# Fitting a minibinder to an outer membrane efflux protein

A tyrosine stood out on the helical face of this target, an outer membrane efflux protein from Thalassobium sp. R2A62. In the starting design, an 85-residue minibinder with three helices, nonpolar side chains gathered around that ring, while charged residues paired up farther along the site. All structures and binding effects described here were computed, so none should be taken as an experimental result.

Target sequence: MKVEAESSRAVASAIAARAGYLPGVSLTGAVGSGGSRANIGVSADNGYGWGKGASLKAIEAEEAAAAARVGQSREDANRVLRSLEAQLASLNTQQGERESIAAQAKANFELFDEQYRAGQRTVMDVISVYETHLDTQADAAVVKYQKARVRLAIANERGTLVEGERI

Starting binder, the first lead: QLSPRELEKLRRKADKPIAILEKLRSNEKKEIRDILRKFRRADDGDDDGPPPPPPPLEILKALARLIDDDPFHDLVHAIKVAEEA

In silico complex, binder last:
């Protein structure tokens, strides 16, 4: 059942706790799919001493269960967020490595191009190091966009976490 | 606080450059293979005139420049704005 149902139950439990001490009126505001939980006992028998004690215990148990479910949902969302943040940290490290490799491949291509123009290298040598330069540059660029995707996922997850807490 | 439409728009802005870079890489590797095939064919001649001239390195340099600059700055700016909202 939905977060909406849990939030409604928590609010209804708090209202019921306060109403349960009023003589002649006791209303539990939880609304369920199986009909209104607002056919909720309005209790006029607060004259029973043991009835009040049992009602308070039930309300306290309901409040504890609602709090536990909210806590678990928050922990699950935080686990996802931590996983995304670890992924971003890994991509940051990967980006540095690929940019360093791309810079080395670029320098090697420029050296081979210069040596080719001086008659010291074949065109096949230059094409080979150009292909390496192309591959390493493309790899570094792809990591930049992969980081952007992960940052977007983090921003979305943080917005979803805040939304979940309000409900 | 991004709407679902704004989130999808930013996702496409991140995915599209990756696809373009992969297509560009594939096209460049086809060009390289065609150049290498021309040199090998010329080398096999028995009566052998001079080998063909080397391919113009200006094409190789132009291809490298296409990879160096990307639309990344606009995307990162948009994401930073989204993160602050």
């Amino acid at each position: 059942m939905k977060v909406e149902a849990e939030s409604s139950r928590a609010v209804a439990s708090a209202i019921a706790a306060r109403a349960g001490y009023l003589p002649g009126v006791s209303l539990t505001g939880a609304v369920g799919s199986g009909g209104s939980r607002a056919n909720i006992g309005v209790s006029a028998d607060n004259g029973y001493g043991w009835g009040k004690g049992a009602s308070l215990k039930a309300i306290e148990a309901e409040e504890a269960a609602a709090a536990a479910r909210v806590g678990q949902s928050r922990e699950d969302a935080n686990r996802v967020l931590r996983s995304l943040e670890a992924q971003l940290a890994s991509l940051n490290t990967q980006q540095g490595e690929r940019e360093s490799i791309a810079a080395q491949a670029k320098a090697n291509f420029e050296l081979f191009d210069e040596q080719y123009r001086a008659g010291q290298r074949t065109v096949m040598d230059v094409i080979s190091v150009y292909e390496t330069h192309l591959d390493t540059q493309a790899d570094a660029a792809v990591v930049k966009y992969q980081k952007a995707r992960v940052r977007l996922a983090i921003a979305n997850e943080r917005g979803t976490l805040v939304e979940g807490e309000r409900i | 606080q991004l709407s679902p439409r704004e989130l999808e728009k930013l996702r496409r802005k991140a995915d599209k450059p990756i696809a373009i870079l992969e297509k560009l890489r594939s096209n460049e590797k086809k060009e390289i293979r065609d150049i290498l095939r021309k040199f090998r064919r010329a080398d096999d001649g028995d009566d052998d005139g001079p080998p063909p001239p080397p391919p113009p390195l200006e094409i190789l340099k132009a291809l490298a420049r296409l990879i160096d600059d990307d639309p990344f700055h606009d995307l990162v700016h948009a994401i930073k704005v989204a993160e602050e909202a």

Variant 1. Set against the starting design, p.Leu10Ile + p.Leu21Lys was predicted to bind less well. In binder helix 1, Leu10 had rested on the target's Leu152, and Leu21 on its Ala141, Val142 and Tyr145. The variant had no reliable pose. A charge on that nonpolar patch was a plausible liability, though the two mutations were not separated.

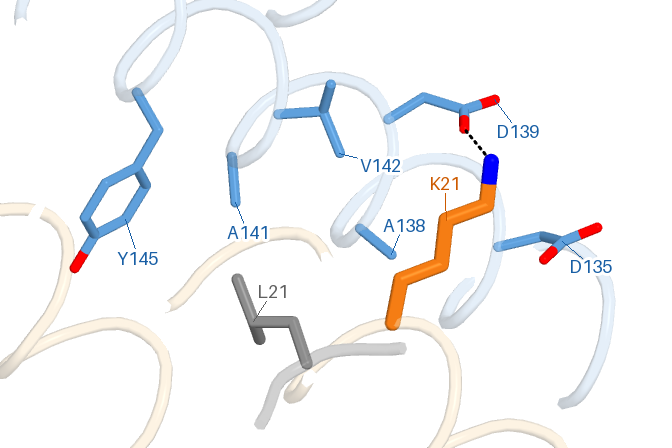
The p.Leu21Lys site, with the old side chain gray, the new one orange, and target residues including Ala141, Val142 and Tyr145 blue. These views use one predicted model apiece and draw its polar contacts as dashes; some don't hold up in repeat predictions, and the text doesn't count them.

Variant 2. With p.Asp15Ser in place, modelled binding was weaker than for the starting design. Asp15, in binder helix 1, had formed a salt bridge with the target's Arg149. The variant could not be placed with confidence, but a neutral serine presumably gave up that attraction.

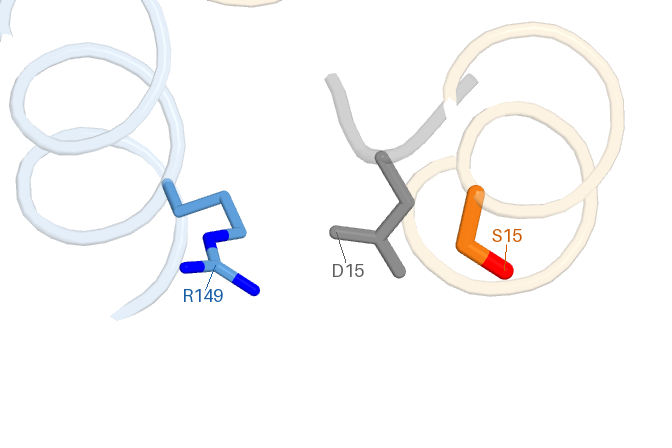
The p.Asp15Ser variant laid onto the earlier pose, beside target Arg149.

Variant 3. With p.Ala14Lys + p.Asp68Gln, the binder was expected to hold the target less firmly. Ala14 in helix 1 had sat against the target's Arg149, while Asp68 in helix 2 had no steady partner. A long, positive lysine may have crowded or repelled the arginine, but the new pose was too uncertain to tell.

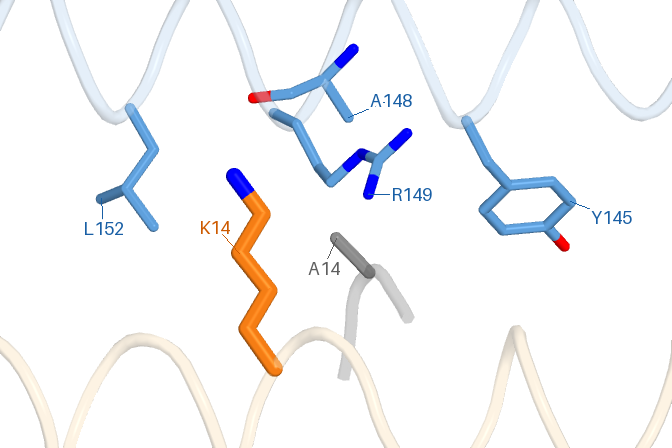
The p.Ala14Lys mutation laid onto the earlier pose, near target Tyr145, Ala148, Arg149 and Leu152.

Variant 4. The p.Leu36Lys mutation yielded a binder predicted to grip more firmly than the starting design. Lysine kept this helix 1 position's packing against the target's Met124 and Ile127 and added a salt bridge to its Glu131. The hydrocarbon stem apparently did the leucine's job while the charged tip reached the acid. This variant became the current lead.

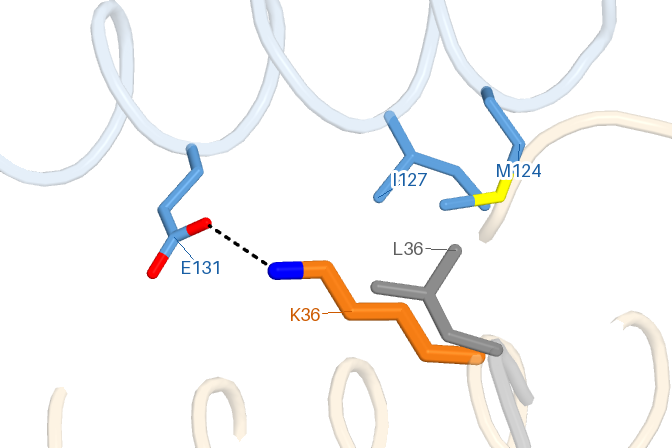
The p.Leu36Lys site with target Met124, Ile127 and Glu131.

Variant 5. Compared with the current lead, p.Leu63Phe + p.His73Ser + p.Lys80Asp showed far superior computed binding. In binder helix 2, Phe63 reached the target's Leu134, where leucine had made no steady contact. In helix 3, Asp80 formed a salt bridge with the target's Arg151, which the like-charged lysine had only grazed, and position 73 stayed out of contact. Binder Leu57 also gained packing against target Tyr116 and Val126, while some packing elsewhere lapsed. The ring and the charge reversal were both plausible contributors, but neither was tested alone. All three mutations were carried forward.

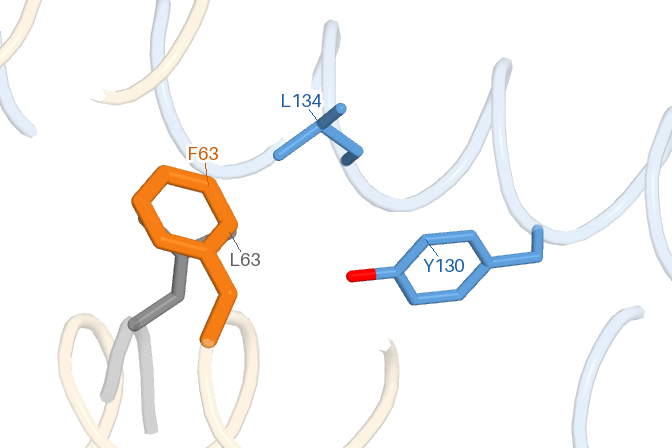
The p.Leu63Phe site with target Tyr130 and Leu134, the old binder laid onto the new pose.

Variant 6. With p.Arg40Trp + p.Asp80Gln in place, predicted binding was weaker than for the current lead. Arg40 in binder helix 1 had only brushed the target's Met124, and tryptophan found no lasting partner. Neutral Gln80 lost the salt bridge to the target's Arg151, which seemed the likelier cost.

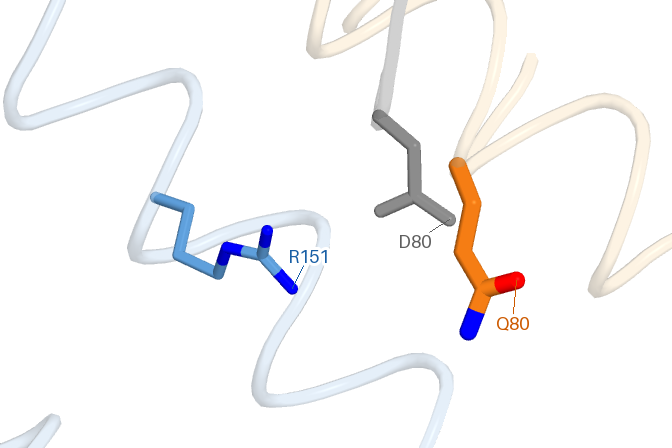
The p.Asp80Gln site with target Arg151.

Variant 7. With p.Arg25Lys, the modelled binder held the target less firmly. Like arginine, lysine at this helix 1 position bridged to the target's Asp135 and Asp139 and touched its Ala138, so the contacts did not readily explain the drop. Arginine's broad charged group may have served the paired acids better.

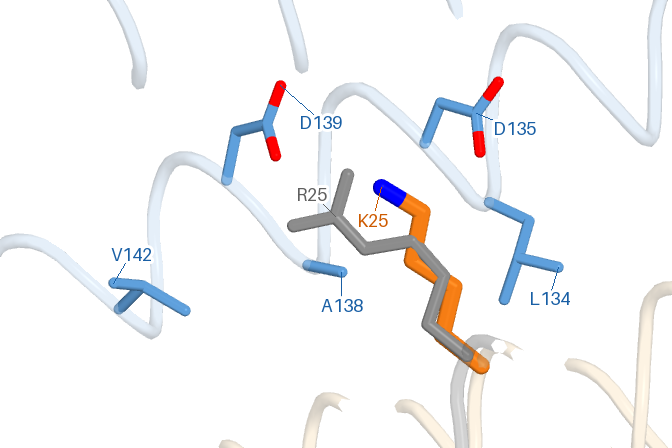
The p.Arg25Lys site with target residues including Asp135, Ala138 and Asp139.

Variant 8. The pair p.Gln1Asp + p.Glu83Asp yielded a looser predicted grip than the current lead. The binder's first residue had no steady contact either way, and Asp83 in helix 3 still paired with the target's Arg151. Elsewhere, binder Asp15 lost its bridge to target Arg149. The shorter acid may have strained the fit, though its effect was not isolated.

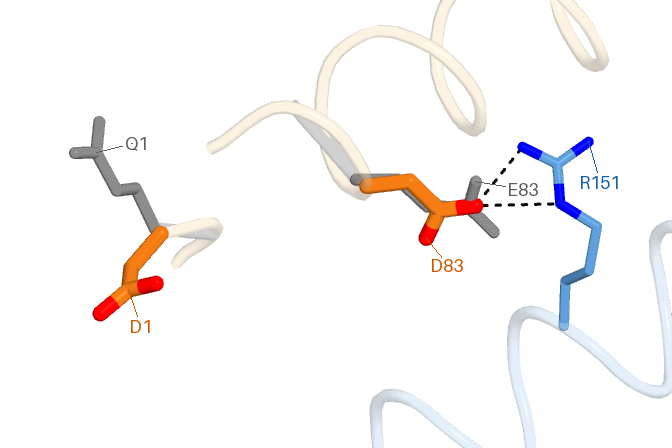
A close-up of p.Glu83Asp + p.Gln1Asp with target Arg151.

Variant 9. Set against the current lead, p.Ile32Phe + p.Lys61Gln was inferior in computed binding. Phe32 in binder helix 1 kept isoleucine's contacts with the target's Tyr130 and Glu131 and added Ile127 and Leu134, but binder Glu28 lost its hydrogen bond to that tyrosine. In helix 2, Gln61 escaped a like charge, target Arg117, yet gave up packing on target Phe109 and a salt bridge to Asp113. The lost interactions may have outweighed the larger ring's reach.

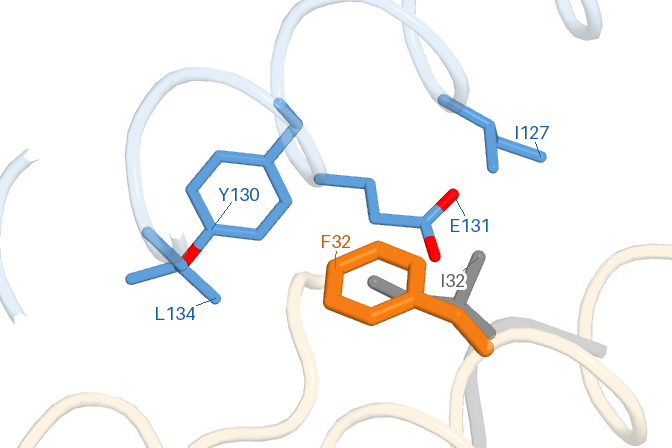
The p.Ile32Phe site with target Ile127, Tyr130, Glu131 and Leu134.

Variant 10. With p.Leu57Ala + p.Ala64Met + p.Ile79Val in place, binding was predicted to weaken. In binder helix 2, Ala57 lost leucine's hold on the target's Tyr116 and Val126, and Met64 only skimmed target Gln137, where alanine had made a backbone hydrogen bond. In helix 3, Val79 kept the target's Arg151 and Leu152 but no longer reached its Ala148. The pose also shifted, perhaps because the smaller side chains left gaps.

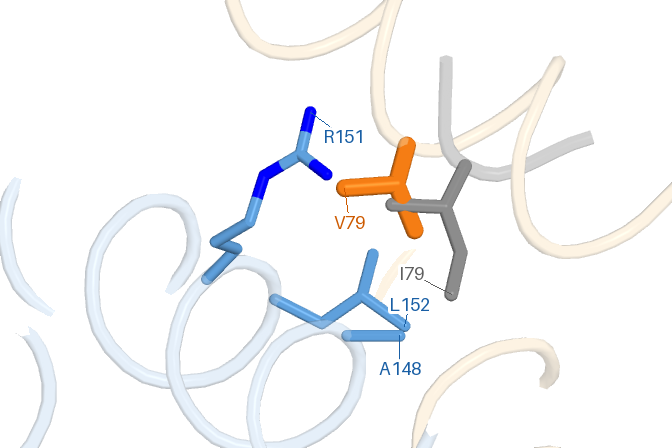
The p.Ile79Val site with target Ala148, Arg151 and Leu152.

Variant 11. With p.Arg11Met + p.Pro17Tyr + p.Leu21Ile, all in helix 1, the binder was expected to hold on about as firmly as the current lead. Met11 kept the target's Leu152 and traded its Asn156 for Arg149 and Ala153. Tyr17 lay against target Tyr145 as proline had, and Ile21 added that ring to leucine's contacts. Binder Leu57 lost packing, however, so gains and losses may have cancelled. These mutations were not kept.

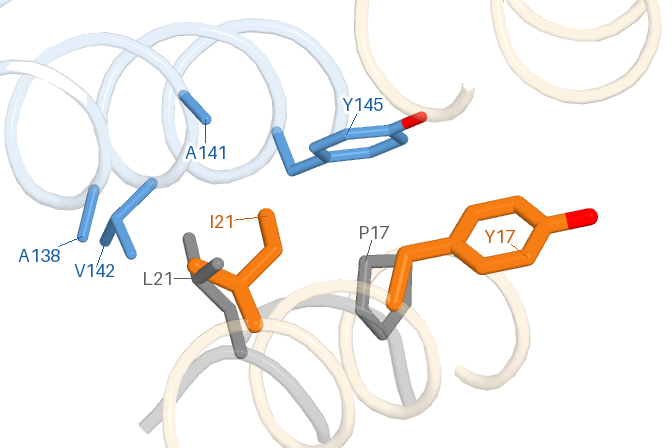
A close-up of p.Leu21Ile + p.Pro17Tyr with target Ala138, Ala141, Val142 and Tyr145.

Variant 12. The pair p.Pro17Val + p.Val76Ile yielded a firmer predicted grip. Binder Val17 preserved the contact with the target's Tyr145, while Ile76 in helix 3 kept that ring and also reached target Lys144. The longer side chain may have filled space, and removing proline may have steadied helix 1, although variant 11 had also removed it with no net gain. This variant became the current lead.

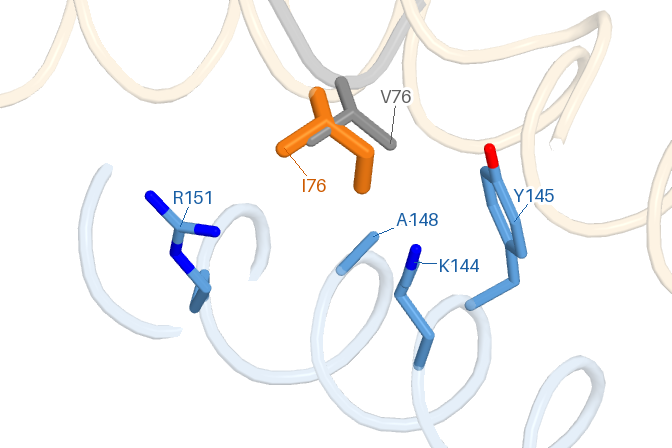
The p.Val76Ile site with target Lys144, Tyr145, Ala148 and Arg151.

Variant 13. Compared with the current lead, p.Pro4Arg was about equal in modelled binding. Near the start of binder helix 1, proline had scarcely met the target's Lys2 and Asn156. Arginine made hydrogen bonds to target Asn156 and Thr160 and a salt bridge to Glu163. These contacts brought no clear benefit, perhaps because water competes well at an interface's edge, and the mutation was dropped.

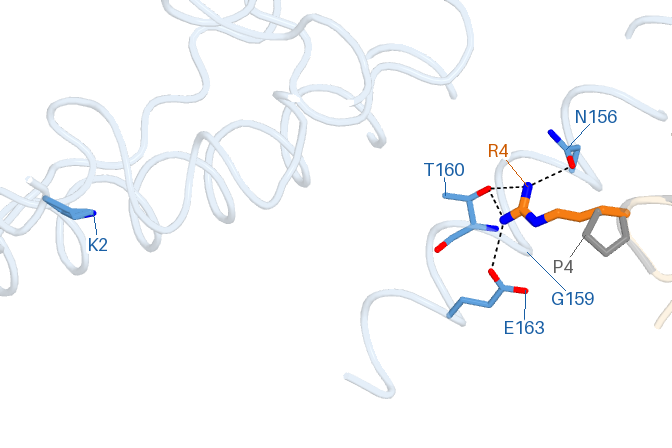
The p.Pro4Arg site with target residues including Asn156, Thr160 and Glu163.

Variant 14. With p.Leu21Ile + p.Phe72Leu in place, computed binding was far weaker than for the current lead. Binder Ile21 kept the target's Ala141 and Val142 and added Ala138 and Tyr145. In the loop between helices 2 and 3, Leu72 still touched target Tyr145 but lacked the backbone hydrogen bond to it seen with phenylalanine. This pairing alone could not show which mutation mattered.

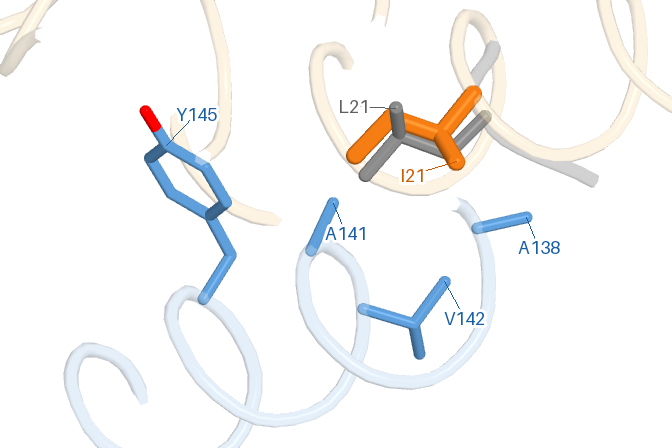
The p.Leu21Ile site with target Ala138, Ala141, Val142 and Tyr145.

Variant 15. With p.Phe72Leu alone, the binder was predicted to hold the target far less firmly. Packing on the target's Tyr145 again survived while the backbone hydrogen bond vanished, and more distant contacts lapsed, including binder Asp68's salt bridge to target Lys106. This mutation was therefore enough for a large loss. The phenylalanine ring probably positioned the loop in a way leucine could not.

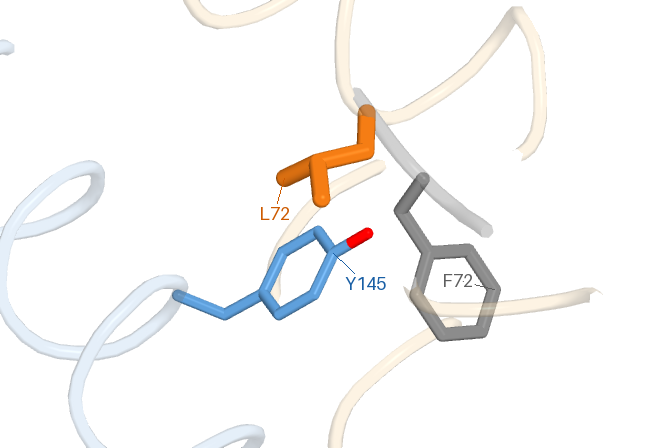
The p.Phe72Leu site with target Tyr145, the old binder laid onto the new pose.

Variant 16. The pair p.Glu83Ser + p.Ala85Ile yielded a looser modelled grip than the current lead. Binder Ser83 touched the target's Arg151 but could not replace glutamate's salt bridge, and binder Ile79 lost contact with the same arginine. Terminal position 85 had no steady partner before or after, so the missing charge was the likelier cause.

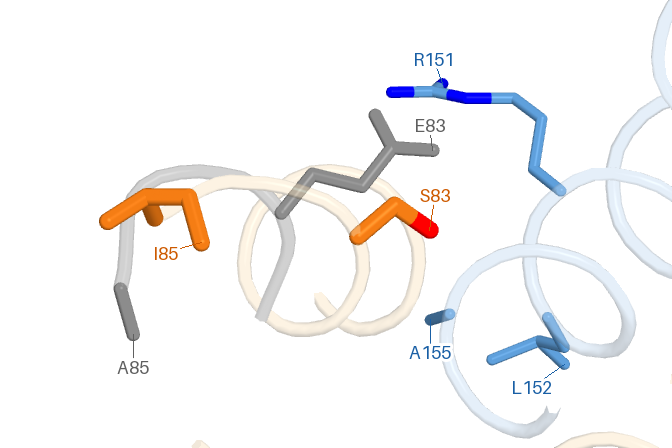
A close-up of p.Glu83Ser + p.Ala85Ile with target Arg151, Leu152 and Ala155.

The best design overall was variant 12, carrying p.Pro17Val + p.Leu36Lys + p.Leu63Phe + p.His73Ser + p.Val76Ile + p.Lys80Asp. It was predicted to bind far better than the starting design, with a confidently modelled interface.

Final binder: QLSPRELEKLRRKADKVIAILEKLRSNEKKEIRDIKRKFRRADDGDDDGPPPPPPPLEILKAFARLIDDDPFSDLIHAIDVAEEA

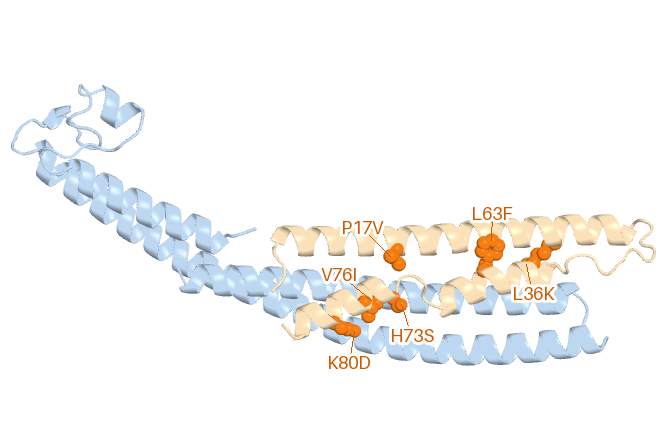
The final complex, with the target pale blue, the binder pale orange, and side chains that differ from the start as orange spheres.

The predictions favored a nonpolar surround for the target's Tyr145, built from binder Val17, Ile18, Leu75, Ile76 and especially the aromatic Phe72, with an aliphatic residue at nearby position 21. Binder Leu57, Phe63 and Ile79 extended the packing, though they were tested only in combinations. Around these patches, the predictions favored complementary charges: an acid at binder position 15 for target Arg149, Asp80 and Glu83 for target Arg151, arginine at 25 for target Asp135 and Asp139, and lysine at 36 for target Glu131. They argued against swapping Phe72 for leucine or neutralizing those binder acids and, less certainly, against putting lysine at position 14 or 21 or shrinking the packing side chains.